Side-chain substitutions in a minibinder against a bacterial ester cyclase

A phenylalanine on a strand of the target, a bacterial ester cyclase, offers its aromatic ring to the binder amid valines, threonines and several acidic side chains. The binder is a 75-residue miniprotein that meets this surface with two helices and the loop between them. All structures and binding outcomes here are computed, and none has been measured.

Target sequence: MTLKTIATRWIEEIWRPGDLATFFELHAAQFADRSPSDRPADREAYRQSILDLYAAFPDFFTVIDDLVCDEAAGKAAIRWTATGTHQGAFMGIEPTGRVITFHGIEIIRVVEDRIVERWGEWDGLVIYAQLTSSDALR

Starting binder sequence: HEAREDYERFARRVRRRAPVMAEEALVQILRTFFRNHGLSPADYAPDGGAGFASDDDVIRHMARLYLEEAERRAQ

Structure prediction before any mutation:
């Protein structure tokens, strides 16, 4: 697989509910999450965080906005947009039924066709504001 | 590189997920796709977008078609 293919599959395929076989295909056993927030940094904790996201947003869906590959370093940077309907507890907020849209960036490092590290940020304040606003403000 | 192949890959993902997607969520993802790729929705609508005044109207029509297809498959 190419670095571009791995990064594309990572964003587009691991976010499917009910089947995480692609997750174990793409992540090395020694995978380290370098942006774990309050989670452990290991592969299992990251896998669980994806399941928790789908529990909160069962219709979670991503689009790749931009993809930059550094083949020599084995790194890809992915800028993405996601949408989801808030149907489970998230950030301490009970389901609101709101459709939210938010953005993020991920960097992954790949060795021997497997992701060994990730760094990721998303706009948590924008997510929180969308979930807690009484009115749809612009 | 090839816009048609990119759309067909995206569309397969949409068909797989549409059964659980809210209409507004699907509209947003379609809008994002066409904006990001610089593509006209009318070129990808099954009926060519005939009779719609704007890209947004075409996108909403496409979202409805995806949801109707999902409903038919569930029956």
């Amino acid at each position: 697989m190419t670095l571009k293919t791995i990064a594309t599959r990572w964003i587009e395929e691991i976010w499917r509910p009910g089947d995480l076989a692609t997750f174990f295909e793409l992540h090395a056993a020694q995978f380290a999450d370098r942006s774990p927030s309050d989670r452990p940094a290991d592969r299992e904790a990251y896998r669980q965080s994806i399941l928790d996201l789908y529990a909160a947003f069962p219709d979670f869906f991503t689009v790749i906005d931009d993809l930059v590959c550094d083949e020599a370093a084995g790194k890809a940077a992915i800028r993405w947009t996601a949408t989801g309907t808030h149907q489970g507890a998230f950030m301490g907020i009970e389901p609101t039924g709101r459709v939210i849209t938010f953005h993020g960036i991920e960097i992954i490092r790949v060795v021997e066709d497997r992701i060994v590290e990730r760094w990721g940020e998303w706009d948590g304040l924008v997510i929180y504001a969308q979930l807690t606003s009484s009115d749809a403000l612009r | 590189h090839e816009a048609r192949e990119d759309y067909e890959r995206f569309a397969r993902r949409v068909r797989r997920r549409a059964p659980v997607m809210a209409e507004e969520a699907l509209v947003q993802i379609l809008r994002t796709f066409f904006r990001n790729h610089g593509l006209s929705p009318a070129d990808y609508a099954p009926d060519g977008g005939a009779g719609f005044a704007s890209d947004d109207d075409v996108i909403r029509h496409m979202a409805r078609l995806y949801l109707e297809e999902a409903e038919r498959r569930a029956q």

In the starting design, binder residues Phe10, Arg13, Val14 and Arg17 of helix 1, Met21 of the loop and Ile29 of helix 2 gather around target Phe61. Each mutant makes one substitution in the current lead, the best binder so far, which at first is the starting design.

Does Q28L improve the affinity of this binder for the target?

Prediction: No, affinity is steady. Gln28 on binder helix 2 only grazes target Thr83 and Thr101, and leucine does likewise, so its hydrophobic surface probably finds little use. The binder loop loses its contacts with target Asp59 at no evident cost. The starting design remains the current lead.

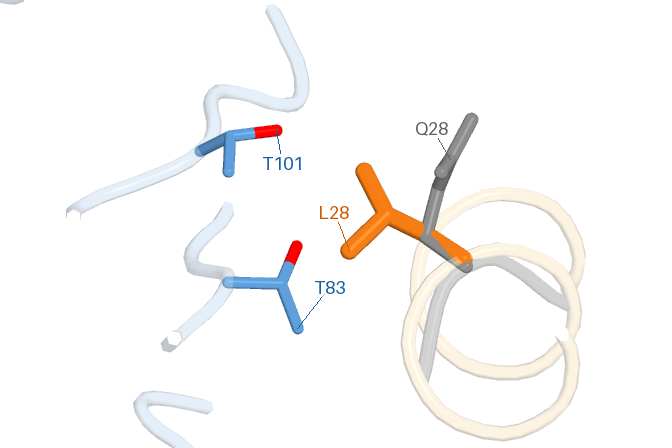
Q28L beside target Thr83 and Thr101, with the old side chain in gray, the new one in orange and target residues in blue. In every panel, a dashed line is a polar contact in that particular model; the text counts only contacts that most of the models share.

If R16D is made, would you call the result a stronger or weaker binder?

Prediction: Neither; it is comparable to before. Binder Arg16, on helix 1, lies near a like charge, the target's own Arg16. Aspartate turns this into a salt bridge, but the contacts do not explain why no benefit follows. Arginine stays.

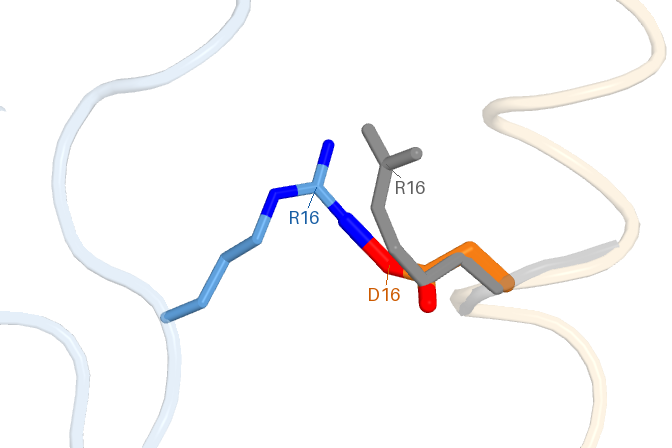
R16D on the binder, with target Arg16.

In which direction does R9N shift affinity for the target?

Prediction: Neither direction; affinity is likely unchanged. Arg9 on binder helix 1 forms a salt bridge with target Glu12, whereas asparagine makes no lasting contact. The bridge seems dispensable, perhaps because binder Arg13 also pairs with that glutamate. The current lead stands.

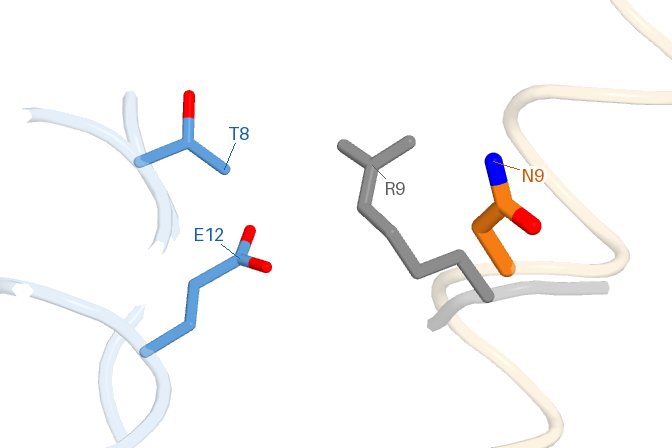
R9N with target Thr8 and Glu12.

What consequence does N36D have for binding to the target?

Prediction: Essentially none. Asn36 on binder helix 2 rests against target Asp65 and hydrogen-bonds to it. Aspartate gives up that bond and brings two negative charges together, so the contacts alone do not account for the tolerance. The substitution is not kept.

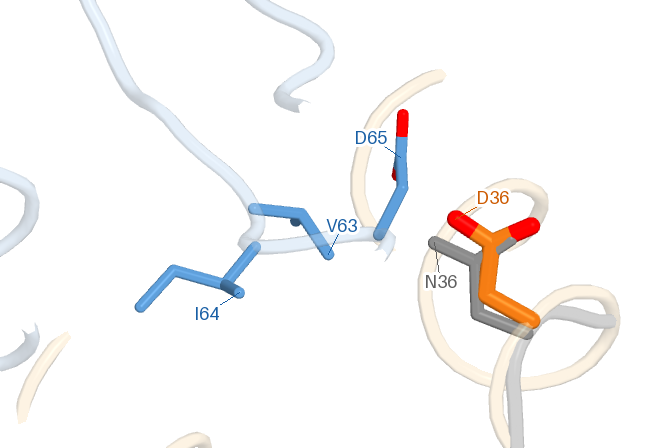
N36D with target Val63, Ile64 and Asp65.

Claim: the I29H mutant is a better binder than the current lead. Agree or disagree?

Prediction: Disagree; it binds worse. Ile29 on binder helix 2 nestles against target Phe61, Val63 and Thr83. With histidine, the binder cannot be placed reliably, which suggests that a polar ring suits this largely nonpolar patch poorly. Histidine is set aside.

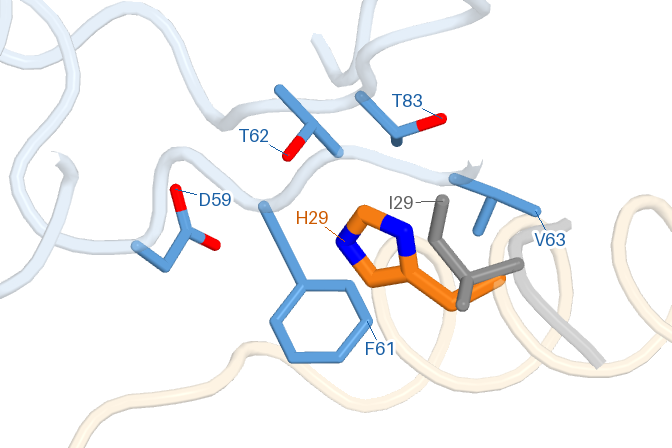
I29H with target residues including Phe61, Val63 and Thr83.

Is the I29V mutant better, worse or the same as the current lead at binding the target?

Prediction: Better. Valine keeps the packing against target Phe61 and Thr83 and gives up Val63, while binder Gln28 settles onto Thr83. It branches at the beta carbon as isoleucine does but is one carbon smaller, which may let helix 2 sit closer. I29V is carried forward.

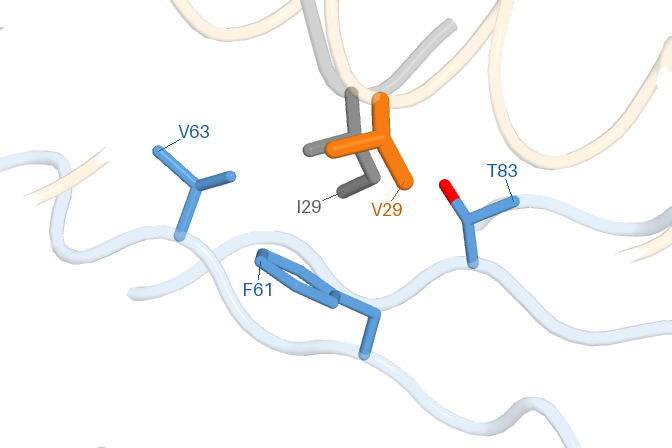
I29V with target Phe61, Val63 and Thr83.

Does V29L improve affinity for the target?

Prediction: No, affinity drops sharply. Leucine holds target Phe61 but loses Thr83. Binder Met21, Gln28 and Thr32 come away from target Phe61, Thr83 and Val63 respectively, while binder Glu24 and Gln28 pick up target Val99. A larger side chain that branches farther out appears to displace the helix. Valine stays.

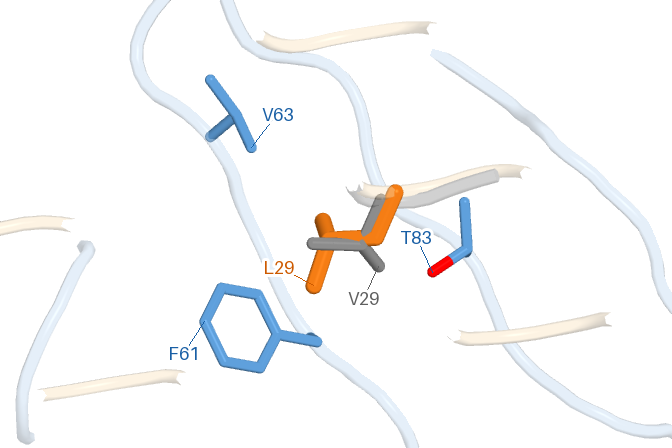
V29L with target Phe61, Val63 and Thr83.

Would A25F give a stronger or a weaker binder?

Prediction: Much weaker. Ala25 on binder helix 2 sets its methyl group against target Val99, and the phenylalanine mutant finds no dependable binding position. Where a side chain as short as alanine reaches the target, there is probably no room for a ring. The current lead keeps alanine.

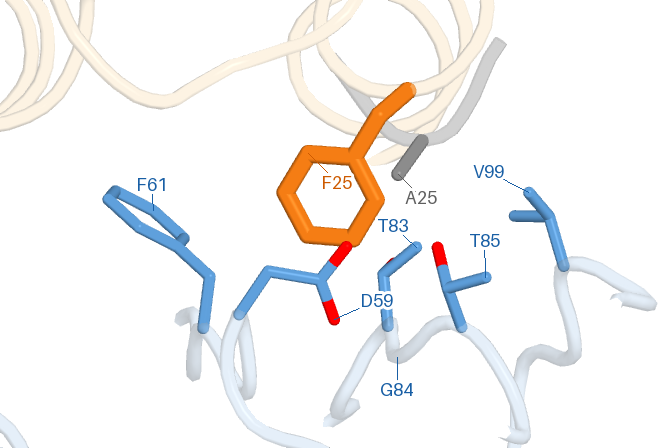
A25F with target residues including Phe61, Thr83, Thr85 and Val99.

Which way does A25H shift affinity?

Prediction: Downward; affinity likely drops a long way. Histidine also leaves the placement of the binder uncertain. A polar ring and a nonpolar one both fare badly in place of the methyl group against target Val99, so bulk is the likelier cause. Alanine again stays.

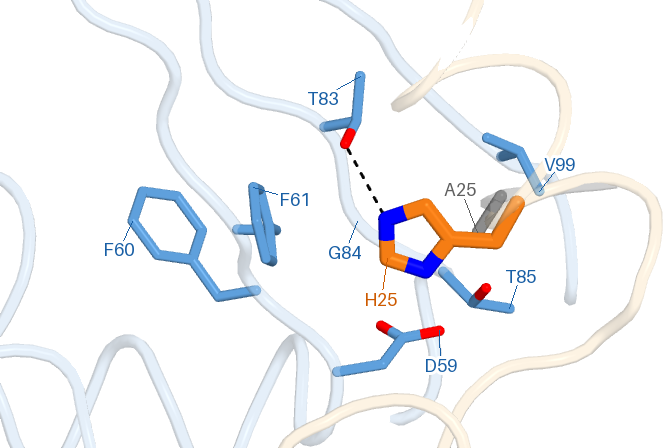
A25H with target residues including Asp59, Phe61, Thr85 and Val99.

What does M21H do to binding?

Prediction: Binding becomes far weaker. Met21 in the binder loop lies across target Asp59 and Phe61, and with histidine no trustworthy arrangement of the complex emerges. The polar imidazole may be a poor substitute for methionine's hydrophobic surface. The mutant is dropped.

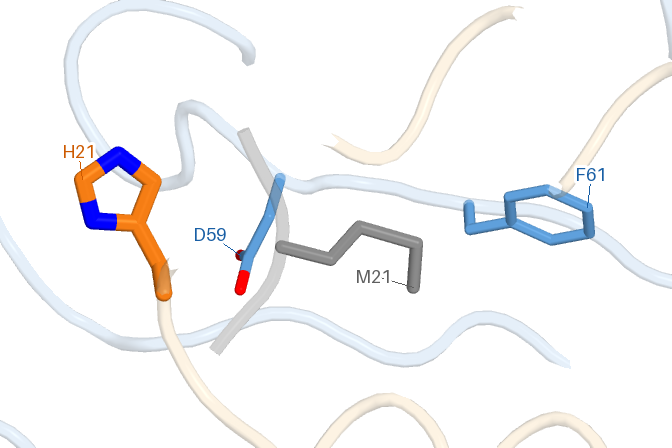
M21H laid onto the earlier design's pose, with target Asp59 and Phe61.

Claim: the M21F mutant binds better than the current lead. Agree or disagree?

Prediction: Disagree; it is about equal. Phenylalanine covers target Asp59 and Phe61 as methionine does. A ring can evidently fit here, which points to polarity as histidine's difficulty. The current lead retains methionine.

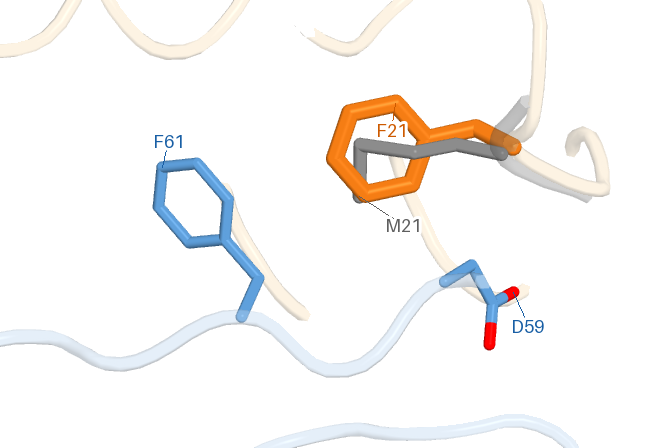
M21F with target Asp59 and Phe61.

Does the N36S mutant bind better than the current lead, worse or the same?

Prediction: Better. In the current lead, binder Asn36 hydrogen-bonds to target Asp65. Serine preserves the bond and also rests against that residue, so its compact hydroxyl side chain may fit more comfortably. Since aspartate lost the bond without penalty, size may matter more than the bond itself. N36S joins I29V in the current lead.

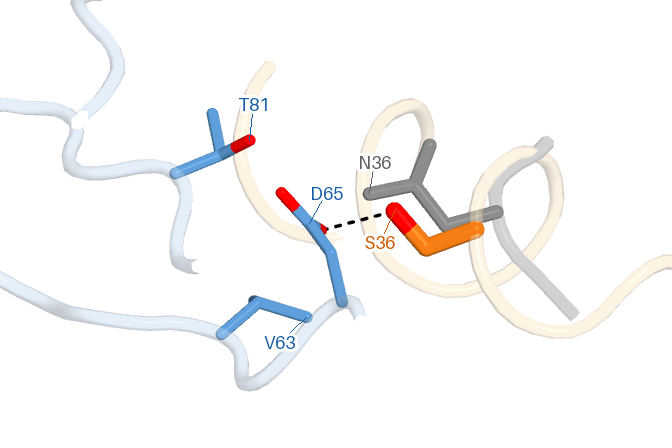
N36S with target Val63, Asp65 and Thr81.

Does M21S raise the affinity of the binder?

Prediction: No, affinity drops steeply. Methionine's packing against target Asp59 and Phe61 disappears, and the binder adopts a different pose in which serine merely brushes target Val99. Together with histidine and phenylalanine, this suggests that the loop needs a large hydrophobic side chain as an anchor. Methionine stays.

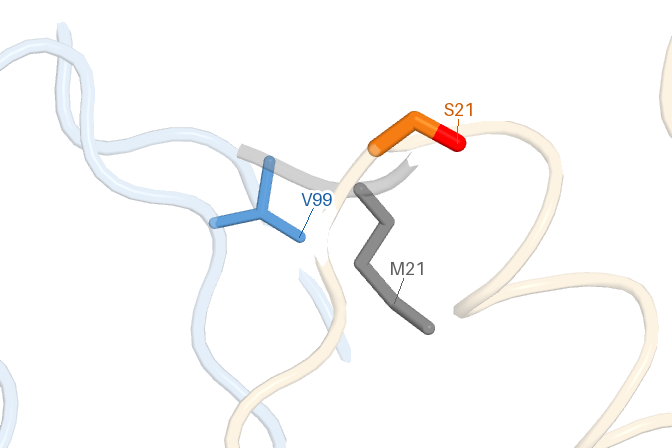
M21S with target Val99, the old binder laid onto the new pose.

If R17I is made, is the result a stronger or weaker binder?

Prediction: Neither; it is comparable. Arg17 on binder helix 1 leans on target Pro17 and Phe61 and hydrogen-bonds to the backbone of Pro58 and Phe60. Isoleucine contacts target Asp59 and Phe61 without those bonds, and binder Met21 loses touch with Phe61. The new packing may offset the losses. Arginine is retained.

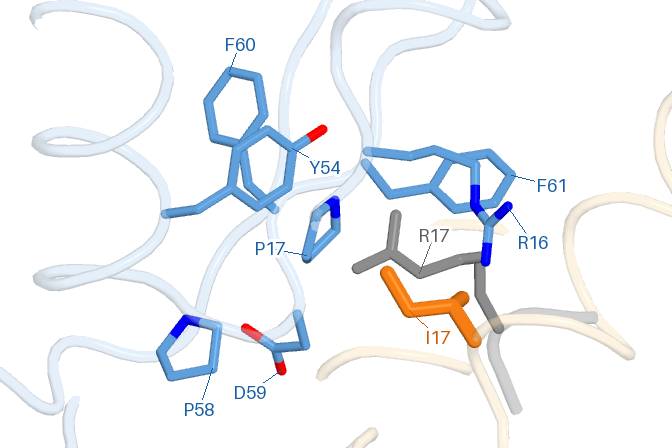
R17I with target residues including Pro17, Pro58, Asp59, Phe60 and Phe61.

In which direction does H37R move affinity?

Prediction: Upward; affinity likely rises. His37 on binder helix 2 hardly reaches target Val63 and Ile64. The longer arginine donates a hydrogen bond to the backbone of Ile64, which plausibly secures this part of the helix to the strand. H37R is carried forward with I29V and N36S.

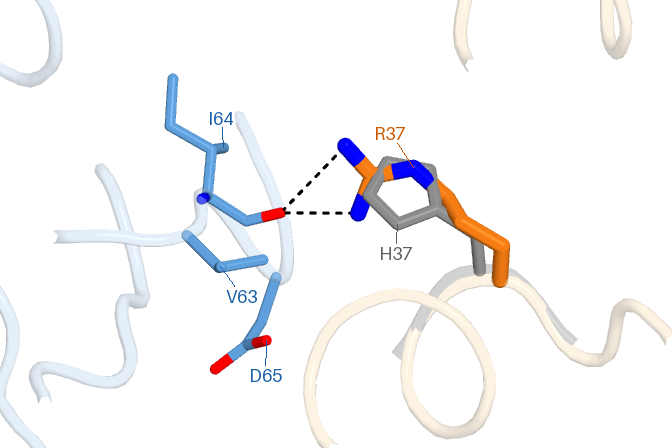
H37R with target Val63, Ile64 and Asp65.

What consequence does Q28Y have for binding?

Prediction: Binding becomes much weaker. Binder Gln28 now rests on target Thr83, and tyrosine extends that contact to Thr101. Meanwhile binder Ser36 trades its hydrogen bond to target Asp65 for simple packing. Leucine was tolerated here in the starting design, so the larger, rigid ring may be nudging helix 2 out of place. Glutamine stays.

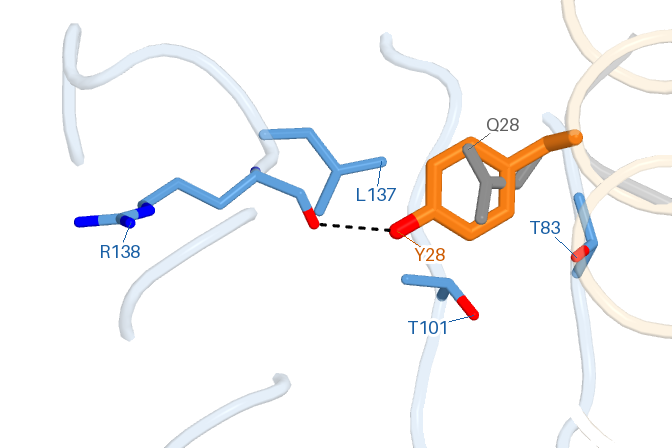
Q28Y with target Thr83, Thr101, Leu137 and Arg138.

Claim: the V14W mutant is a better binder than the current lead. Agree or disagree?

Prediction: Disagree; it binds far worse. Both valine and tryptophan at this helix 1 position touch target Phe61, but in the mutant binder Arg17 loses its hydrogen bond to the backbone of target Pro58. That loss hardly explains the result, since R17I tolerates it. Crowding by the bulky indole is a possible cause. Valine is kept.

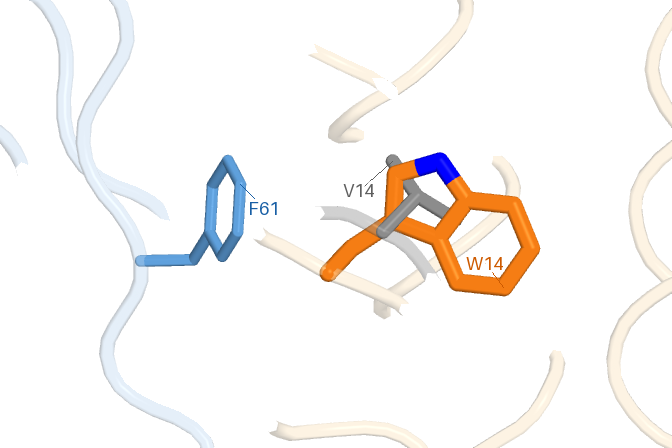
V14W with target Phe61.

The best design overall is I29V+N36S+H37R. It is predicted to bind far better than the starting design, and its interface is modelled with confidence.

Final binder sequence: HEAREDYERFARRVRRRAPVMAEEALVQVLRTFFRSRGLSPADYAPDGGAGFASDDDVIRHMARLYLEEAERRAQ

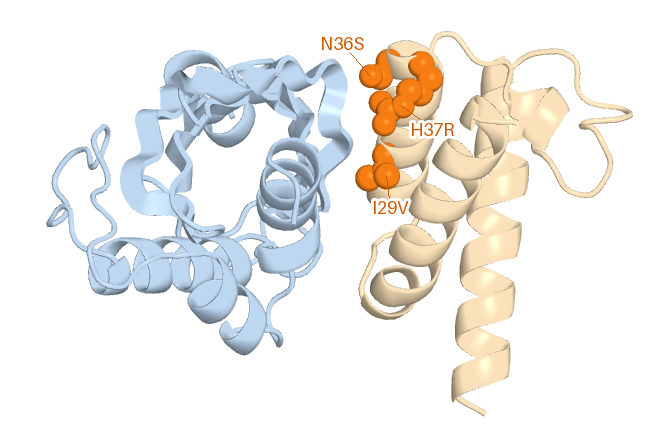
The whole final complex, with the target in pale blue, the binder in pale orange and the side chains of I29V+N36S+H37R as orange spheres.

The predictions favor a binder that encloses target Phe61 with closely fitted side chains, supplied here by Phe10, Arg13, Val14, Arg17, Met21 and Val29. Binder position 21 calls for a large hydrophobic residue, methionine or phenylalanine, and position 29 does best with small, beta-branched valine. Along helix 2, Ala25 fits against target Val99, Gln28 against Thr83, and Thr32 against Val63 and Thr81.

Farther along that helix, the predictions favor a short hydrogen-bond donor at binder position 36, facing target Asp65, and a long one at 37 to reach the backbone of target Ile64. The charge changes tried at binder positions 9, 16 and 17 make little difference. The choices to avoid are bulky rings at 14, 25 and 28, histidine or serine at 21, and leucine or histidine at 29.